Reading a nanobody interface through paired swaps

The binder covers a helix of a bacterial DUF1488 domain-containing protein and the loops that follow it.

Target: MRWVLEKHDLKFPDQAEKWDFDREVVVFFGQDGDSRVRCAISREALDDDFGGDNREKVEVFRENGAAIEQGARQKYAAGDTETDGSILIHSGELAKPRAARK

Starting nanobody: QVQLVESGGGVVQAGGSLRLSCAASGSVSRINIMAWYRQAPGNVRRLVAAINAVTGRTNYEDSVRGRFTISRDNAENTVSLQMNSLKPEDTAIYYCNVGLRGAEPFNFTHSWGQGTQVTVSS

Co-folded model of the target and the binder:
């Protein structure tokens, strides 16, 4: 029998993801109650974690949206935010683990 | 699936220190965030400190910032919480938690330890 953590249930009601040319990230927004939370995933993360090399990054984002949103929820729940309260997903954070080769 | 075992709890006087430890085993390669939560009687479980297993970045609840330090030993898949300058309001059950990465539906998003009691007497 167990109680589950009441959480920061980050919702993603907007489909307004966009490429930020200057920062090389895809920006998207979550909602926690009345608070809007700015989220981003780097070009490197899209390339490295989702095989996005040589592809349009917003398209790669859209193909993998559930996984990226889940990563944002985990980071938000753990307080793993930037100084301004936003969430930035870095390369490697959503990658599948590598298998040992021997 | 990841199993977590906490240790290091106990009774200490205000102003004292304790070090909590959490050893992770099982599918540990999927861990992307390791954290400590605590739950005082009659309250919800709240985040105390977290460390990002990929970047090494740490974060702390405001009430413990400067007093508590989270650290990770990658070789042993162990996360620790050094708690200094303890106050009676730090009394709680402390839980180890890991966030697991995965793109697939229904991957575990969290694993929890059993909890370890910390009691700070005045």
């Amino acid at each position: 029998m167990r109680w589950v953590l009441e959480k920061h249930d980050l919702k993603f009601p907007d489909q307004a993801e966009k490429w930020d040319f200057d920062r090389e990230v895809v920006v998207f927004f979550g909602q926690d109650g009345d608070s809007r939370v700015r989220c981003a995933i780097s070009r490197e993360a899209l390339d490295d974690d989702f095989g996005g090399d040589n592809r349009e990054k917003v398209e790669v984002f859209r193909e993998n949206g559930a996984a990226i949103e889940q990563g944002a929820r985990q980071k938000y729940a753990a307080g793993d935010t930037e100084t301004d309260g936003s969430i930035l997903i870095h390369s490697g954070e959503l990658a599948k683990p590598r298998a040992a080769r021997k | 699936q990841v199993q977590l075992v906490e240790s290091g709890g106990g009774v200490v006087q205000a102003g004292g220190s304790l070090r909590l430890s959490c050893a992770a085993s099982g599918s540990v390669s999927r861990i992307n965030i390791m954290a400590w939560y605590r739950q005082a009687p009659g309250n919800v479980r709240r985040l105390v400190a977290a460390i990002n297993a990929v970047t090494g970045r740490t974060n702390y609840e405001d009430s413990v910032r400067g007093r508590f330090t989270i650290s990770r030993d990658n070789a042993e898949n162990t996360v620790s919480l050094q708690m200094n300058s303890l106050k009676p309001e730090d009394t709680a059950i402390y839980y180890c938690n890991v966030g697991l990465r995965g793109a697939e539906p229904f991957n575990f998003t969290h694993s929890w330890g059993q909890g370890t009691q910390v009691t700070v007497s005045s």

Numbering runs sequentially along each chain, not by an antibody scheme. Every structure and binding outcome here is computed rather than measured. Swaps are always in the binder, and each mutant is built on the running best, initially the starting nanobody.

1. In CDR2, Thr55 rests on target His90, and Arg57 forms a salt bridge with target Glu82. What do threonine 55 to serine and arginine 57 to lysine do to binding? It is predicted to weaken, and no reliable pose emerges. Lysine keeps the charge, so arginine's broader hydrogen-bonding group or threonine's methyl may matter.

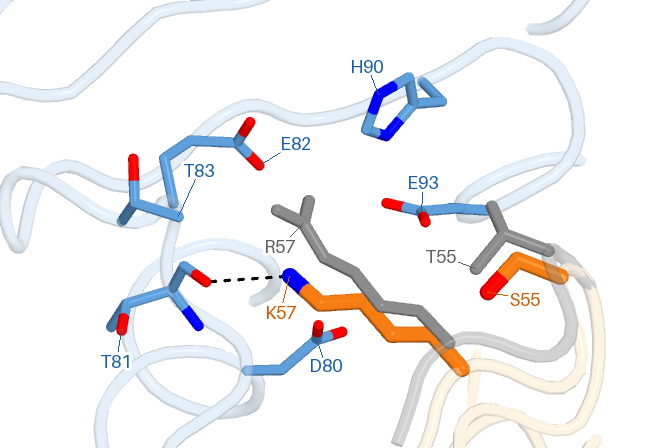
Threonine 55 to serine and arginine 57 to lysine near target Glu82 and His90, with old side chains gray, new ones orange and target residues blue. The close-ups each come from a single predicted structure, whose polar contacts are dashed; the description keeps to bonds found in a majority of the models.

2. Val54 lies against target Gly92 and Glu93, while Glu104 in CDR3 has no lasting contact. Is the mutant with valine 54 to alanine and glutamate 104 to glycine a poorer binder? Yes, by prediction, and its placement is uncertain. Alanine offers less surface and glycine may loosen CDR3, but their effects cannot be separated.

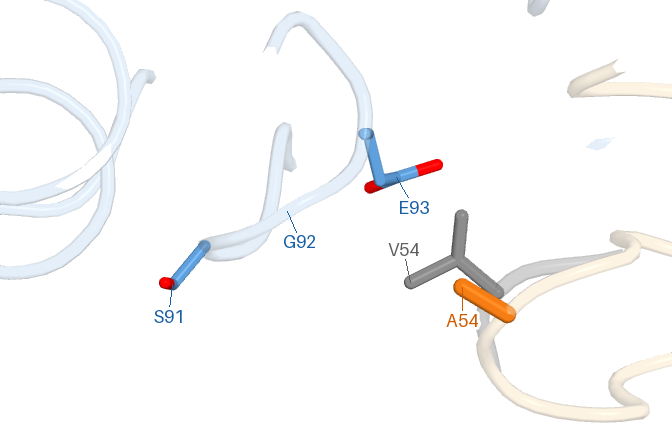
Valine 54 to alanine, overlaid on the earlier pose, beside target Gly92 and Glu93.

3. Asn52 hydrogen-bonds to target Asp80 and Glu93, and Asn59 to the backbone of target Gly79. Are asparagine 52 to glycine and asparagine 59 to glycine positive, negative or null for predicted affinity? Negative, with no dependable pose. Removing both amides probably costs CDR2 its polar anchors.

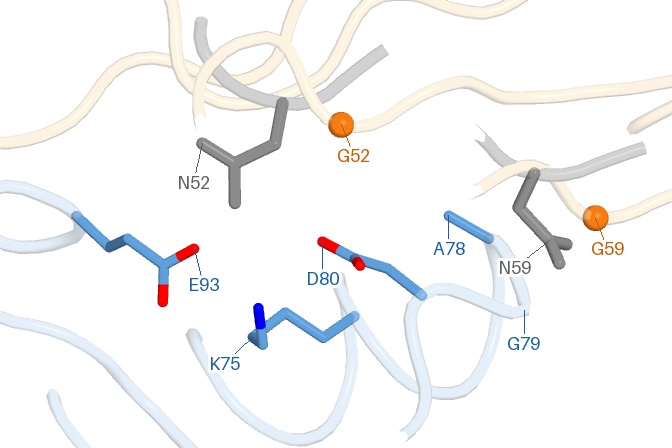
Asparagine 52 and asparagine 59 to glycine, near target Gly79, Asp80 and Glu93.

4. Arg30 in CDR1 leans on target Pro97, and Val54 on target Gly92 and Glu93. What would you anticipate from arginine 30 to glutamine with valine 54 to serine? Essentially no predicted change, so the running best stays. Gln30 has no steady partner, Ser54 still meets Glu93, and binder Arg101 loses its hydrogen bond to target Ala95's backbone. Neither original side chain appears indispensable.

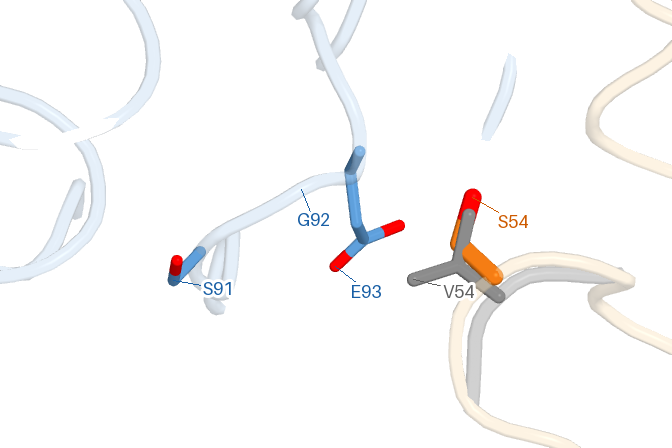
Valine 54 to serine beside target Ser91, Gly92 and Glu93.

5. Asn52 bridges target Asp80 and Glu93, and Gly99 grazes target Gln74. What follows from asparagine 52 to tryptophan and glycine 99 to histidine? Modelled binding weakens, and the pose is unresolved. Added bulk may crowd either site, and tryptophan, like glycine earlier, probably cannot replace the amide's bonds.

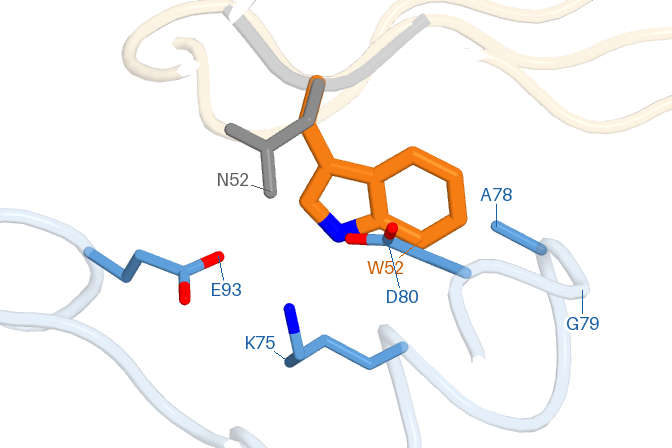
Asparagine 52 to tryptophan, overlaid on the earlier pose, near target Asp80 and Glu93.

6. Ser29 brushes target Pro97, and Arg30 packs against it. Do serine 29 to tyrosine and arginine 30 to asparagine make a poorer binder? No, a better one is predicted, and it becomes the running best. In a shifted pose, Tyr29 lies against target Arg98, while Asn30 keeps Pro97 and hydrogen-bonds to Arg98's backbone. This added grip seems to outweigh lost packing of binder Ile33 on target Lys75 and binder Arg101 on target Leu94.

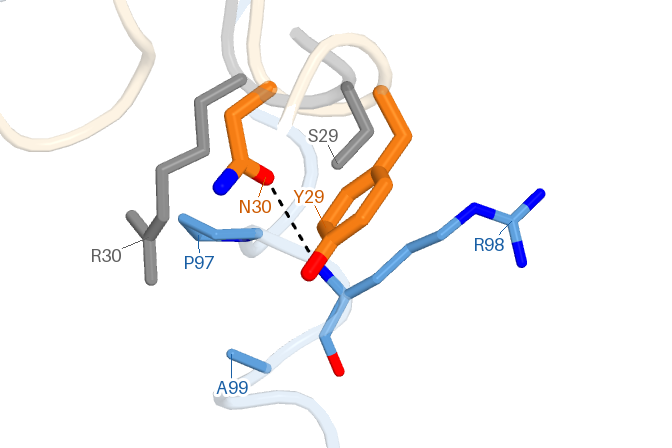
Serine 29 to tyrosine and arginine 30 to asparagine beside target Pro97 and Arg98.

7. Asn32 hydrogen-bonds to target Gln74 and the Glu93 backbone, and Pro105 rests on target Arg73. How would you rate asparagine 32 to glycine with proline 105 to phenylalanine? Negative for predicted affinity. The binder shifts, Gly32 holds nothing steadily, Phe105 only skims target Gln70, and Asn30 loses its bond to Arg98. New packing by binder Ile33 and Arg101 apparently cannot offset the missing hydrogen bonds.

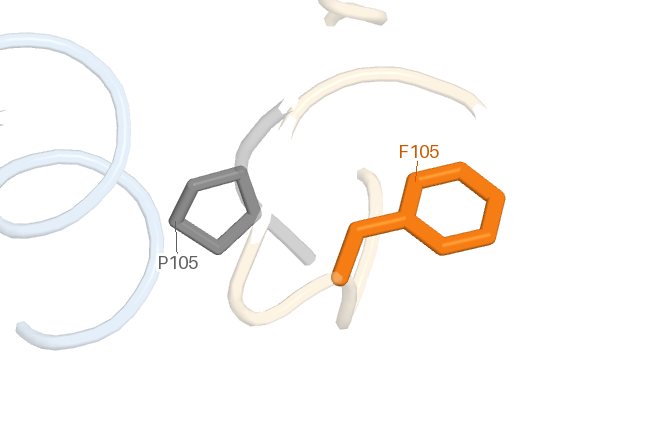
Proline 105 to phenylalanine, with the old binder overlaid on the new pose and no target residue near enough to draw.

8. Asn32 links target Gln74 and Glu93, while Asn107 has no regular contact. What would you expect of asparagine 32 to tyrosine and asparagine 107 to glycine? A large predicted decline, without a trustworthy pose. Both replacements of Asn32 accompany losses, suggesting that a compact amide suits this spot, though the second swaps may contribute.

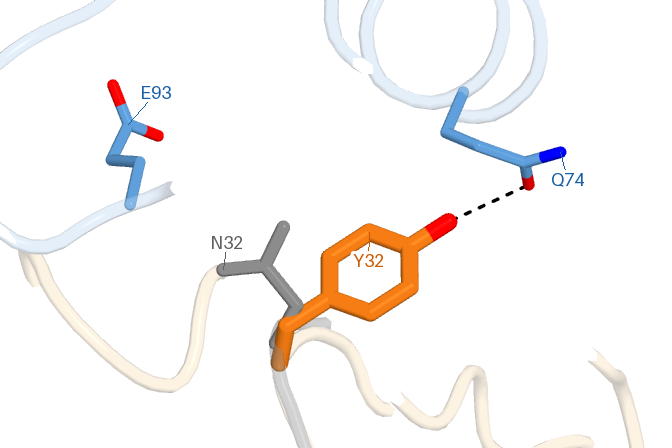
Asparagine 32 to tyrosine near target Gln74 and Glu93.

9. Val54 covers target Gly92 and Glu93, and Phe108 has no stable target partner. How do valine 54 to asparagine and phenylalanine 108 to leucine affect binding? It is predicted to become much weaker, with no settled pose. Since serine was tolerated at 54, polarity alone is an unlikely cause. Asparagine may fit badly, or Phe108 may support CDR3's shape.

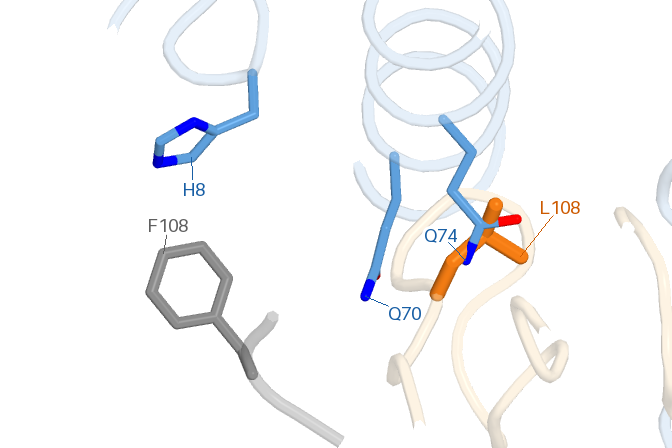
Phenylalanine 108 to leucine, overlaid on the earlier pose, near target Gln70 and Gln74.

10. Arg101 now only skims target Gly92, Glu93, Ala95 and Pro97, while Pro105 rests on target Arg73. Do arginine 101 to valine and proline 105 to arginine give a poorer binder? No, the mutant is predicted to be better and becomes the running best. Val101 packs on target Leu94, a plausible hydrophobic match, and Arg105 hydrogen-bonds through its backbone to target Gln70. Binder Asn30 trades the Arg98 backbone for that of Ala95, Ile33 regains Lys75, and Asn59 loses its bond to Gly79.

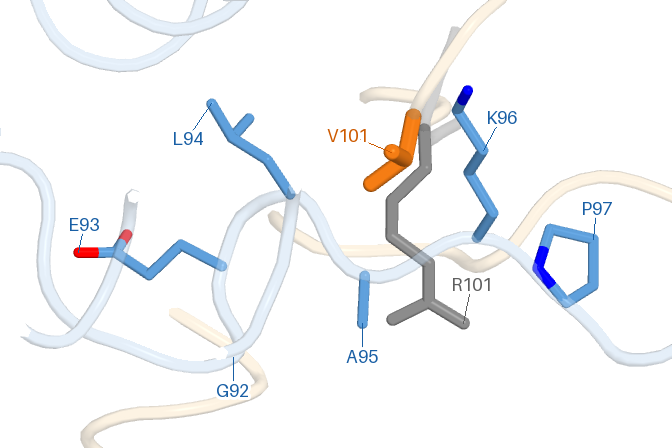
Arginine 101 to valine beside target Glu93, Leu94 and Ala95.

11. Val28 grazes target Pro97, and Val101 sits on target Leu94. Are valine 28 to threonine and valine 101 to arginine positive, negative or null? Strongly negative for predicted affinity. The pose moves, Thr28 has no steady contact, and Arg101 leaves Leu94 for Pro97 and the Ala95 backbone, which binder Asn30 releases. Other contacts are both gained and lost, so the size of the drop is hard to explain.

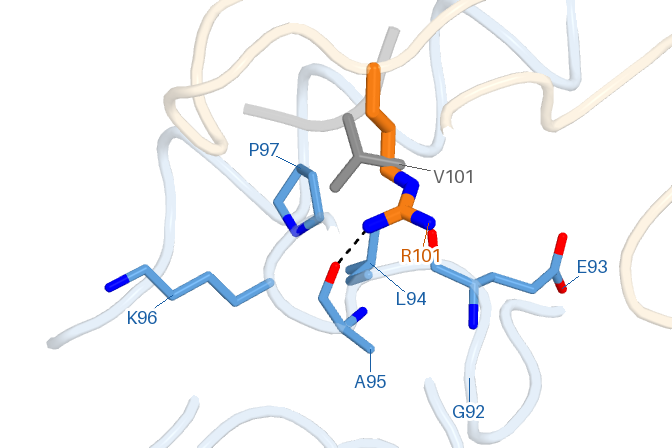
Valine 101 to arginine near target Leu94, Ala95 and Pro97.

12. Val28 lightly touches target Pro97, and Thr109 by now has no persistent contact. What would you anticipate from valine 28 to alanine with threonine 109 to methionine? A predicted improvement, making this the running best. The pose shifts, yet Ala28 still only grazes Pro97, Met109 finds no steady partner, and binder Leu100 loses its backbone bond to target Gln74. The contacts do not explain the gain.

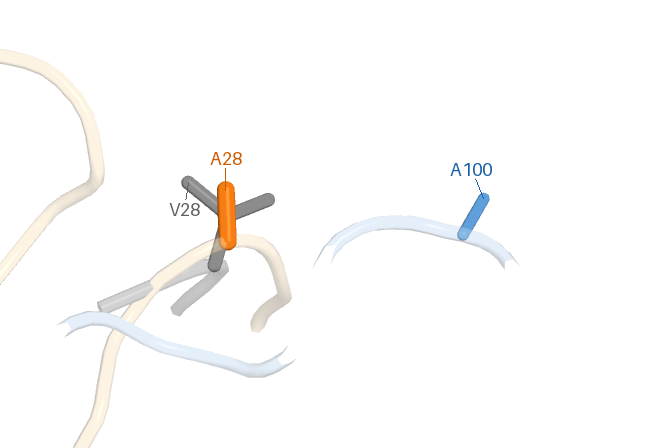
Valine 28 to alanine near target Ala100.

13. Val101 packs on target Leu94, and Arg105 now just brushes target Ala67. What do valine 101 to tryptophan and arginine 105 to tryptophan do? Predicted binding weakens. Trp101 reaches target Ala67, Gln70 and Leu94 and bonds to Leu94's backbone, while Trp105 engages nothing steadily. Binder Asn30 loses a bond to target Lys96's backbone and Ala50 leaves target Ala78, so the bulk may disturb seating elsewhere.

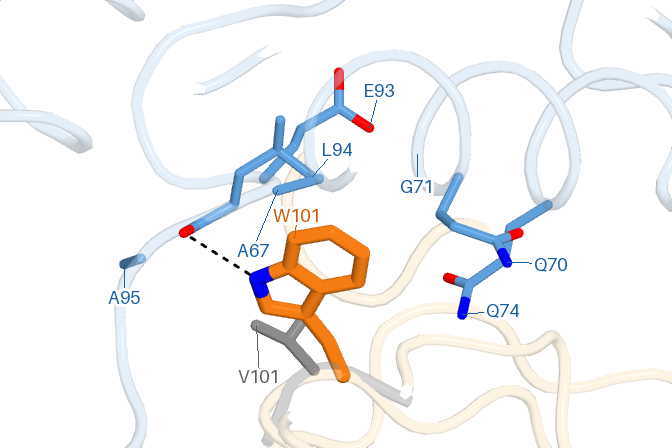
Valine 101 to tryptophan among target Ala67, Gln70 and Leu94.

14. Ala28 skims target Pro97, while Asn59 bonds to target Ala78's backbone and rests on Gly79. Do alanine 28 to tyrosine and asparagine 59 to tyrosine make a poorer binder? Yes, far poorer by prediction, with no credible pose. Tyrosine, like glycine, may be unable to reproduce Asn59's close backbone bond, though Tyr28 could also interfere.

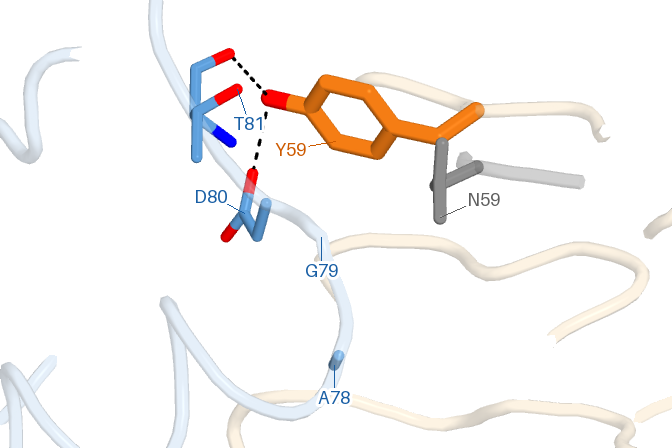
Asparagine 59 to tyrosine beside target Ala78, Gly79 and Asp80.

15. Ile33 packs against target Gln74, Lys75 and Ala78, and Gly102 grazes target Lys96 and Pro97. How would you rate isoleucine 33 to glutamate with glycine 102 to valine? Strongly negative in the model, which cannot place the binder with confidence. Burying a charge against the helix is probably costly, and valine may strain CDR3.

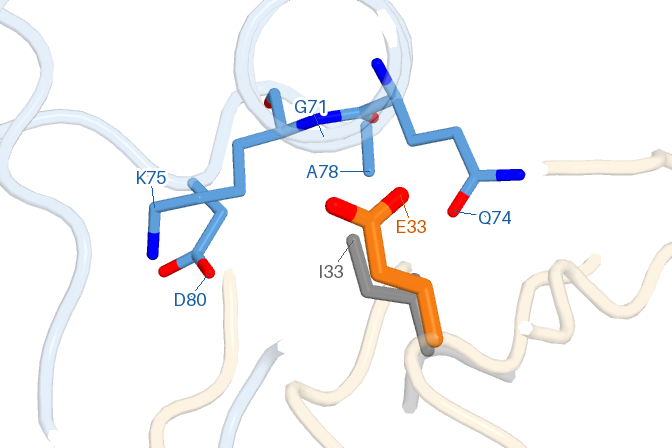
Isoleucine 33 to glutamate, overlaid on the earlier pose, near target Gln74, Lys75 and Ala78.

16. Val101 rests on target Leu94, and Arg105 brushes target Ala67. What would you expect of valine 101 to arginine with arginine 105 to proline? A large predicted decline. Arg101 meets Leu94 and bonds to the Glu93 and Ala95 backbones, but Pro105 has no steady contact. Binder Ala50 loses target Ala78, and Arg57 its salt bridge with target Asp80. As with tryptophan, a large residue at 101 may gain local contacts at the expense of others.

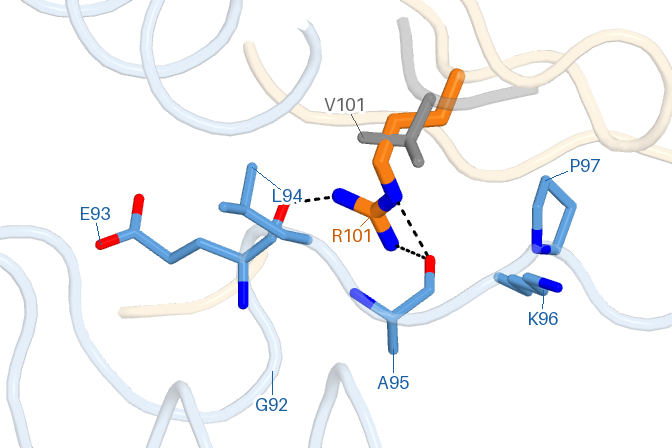
Valine 101 to arginine alongside target Glu93, Leu94 and Ala95.

The best design overall is mutant 12, carrying Ala28, Tyr29, Asn30, Val101, Arg105 and Met109. It has a confidently modelled interface and is predicted to bind far better than the start.

Final nanobody: QVQLVESGGGVVQAGGSLRLSCAASGSAYNINIMAWYRQAPGNVRRLVAAINAVTGRTNYEDSVRGRFTISRDNAENTVSLQMNSLKPEDTAIYYCNVGLVGAERFNFMHSWGQGTQVTVSS

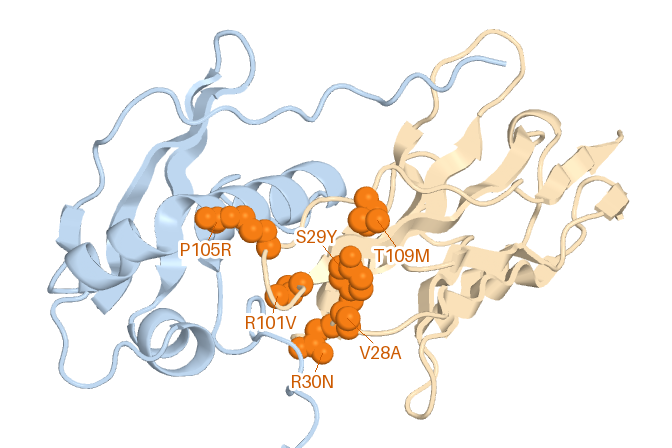
The final complex, target pale blue and binder pale orange, with side chains that differ from the start as orange spheres.

Because swaps come in pairs, preferences at single positions are inferences. On the target helix, the predictions favor nonpolar cover from binder Ile33, Leu47 and Ala50 around Ala78, with Asn107 and Phe108 against Gln70 and Gln74. Framework residues also pack on target Trp3, Val4 and Leu5.

The loops favor short amides: binder Asn32 joining Gln74 to Glu93, Asn52 between Asp80 and Glu93, Asn59 at the Ala78 backbone, and Asn30 along the backbone of Ala95 and Lys96. Acidic Asp80 and Glu82 suit binder Arg57, His90 suits Thr55, and Leu94 suits a compact hydrophobe such as Val101. Position 54 accepts valine or serine. The predictions discourage glycine or aromatic rings at 32, 52 and 59, a negative charge at 33, and large side chains at 101, even when they add contacts.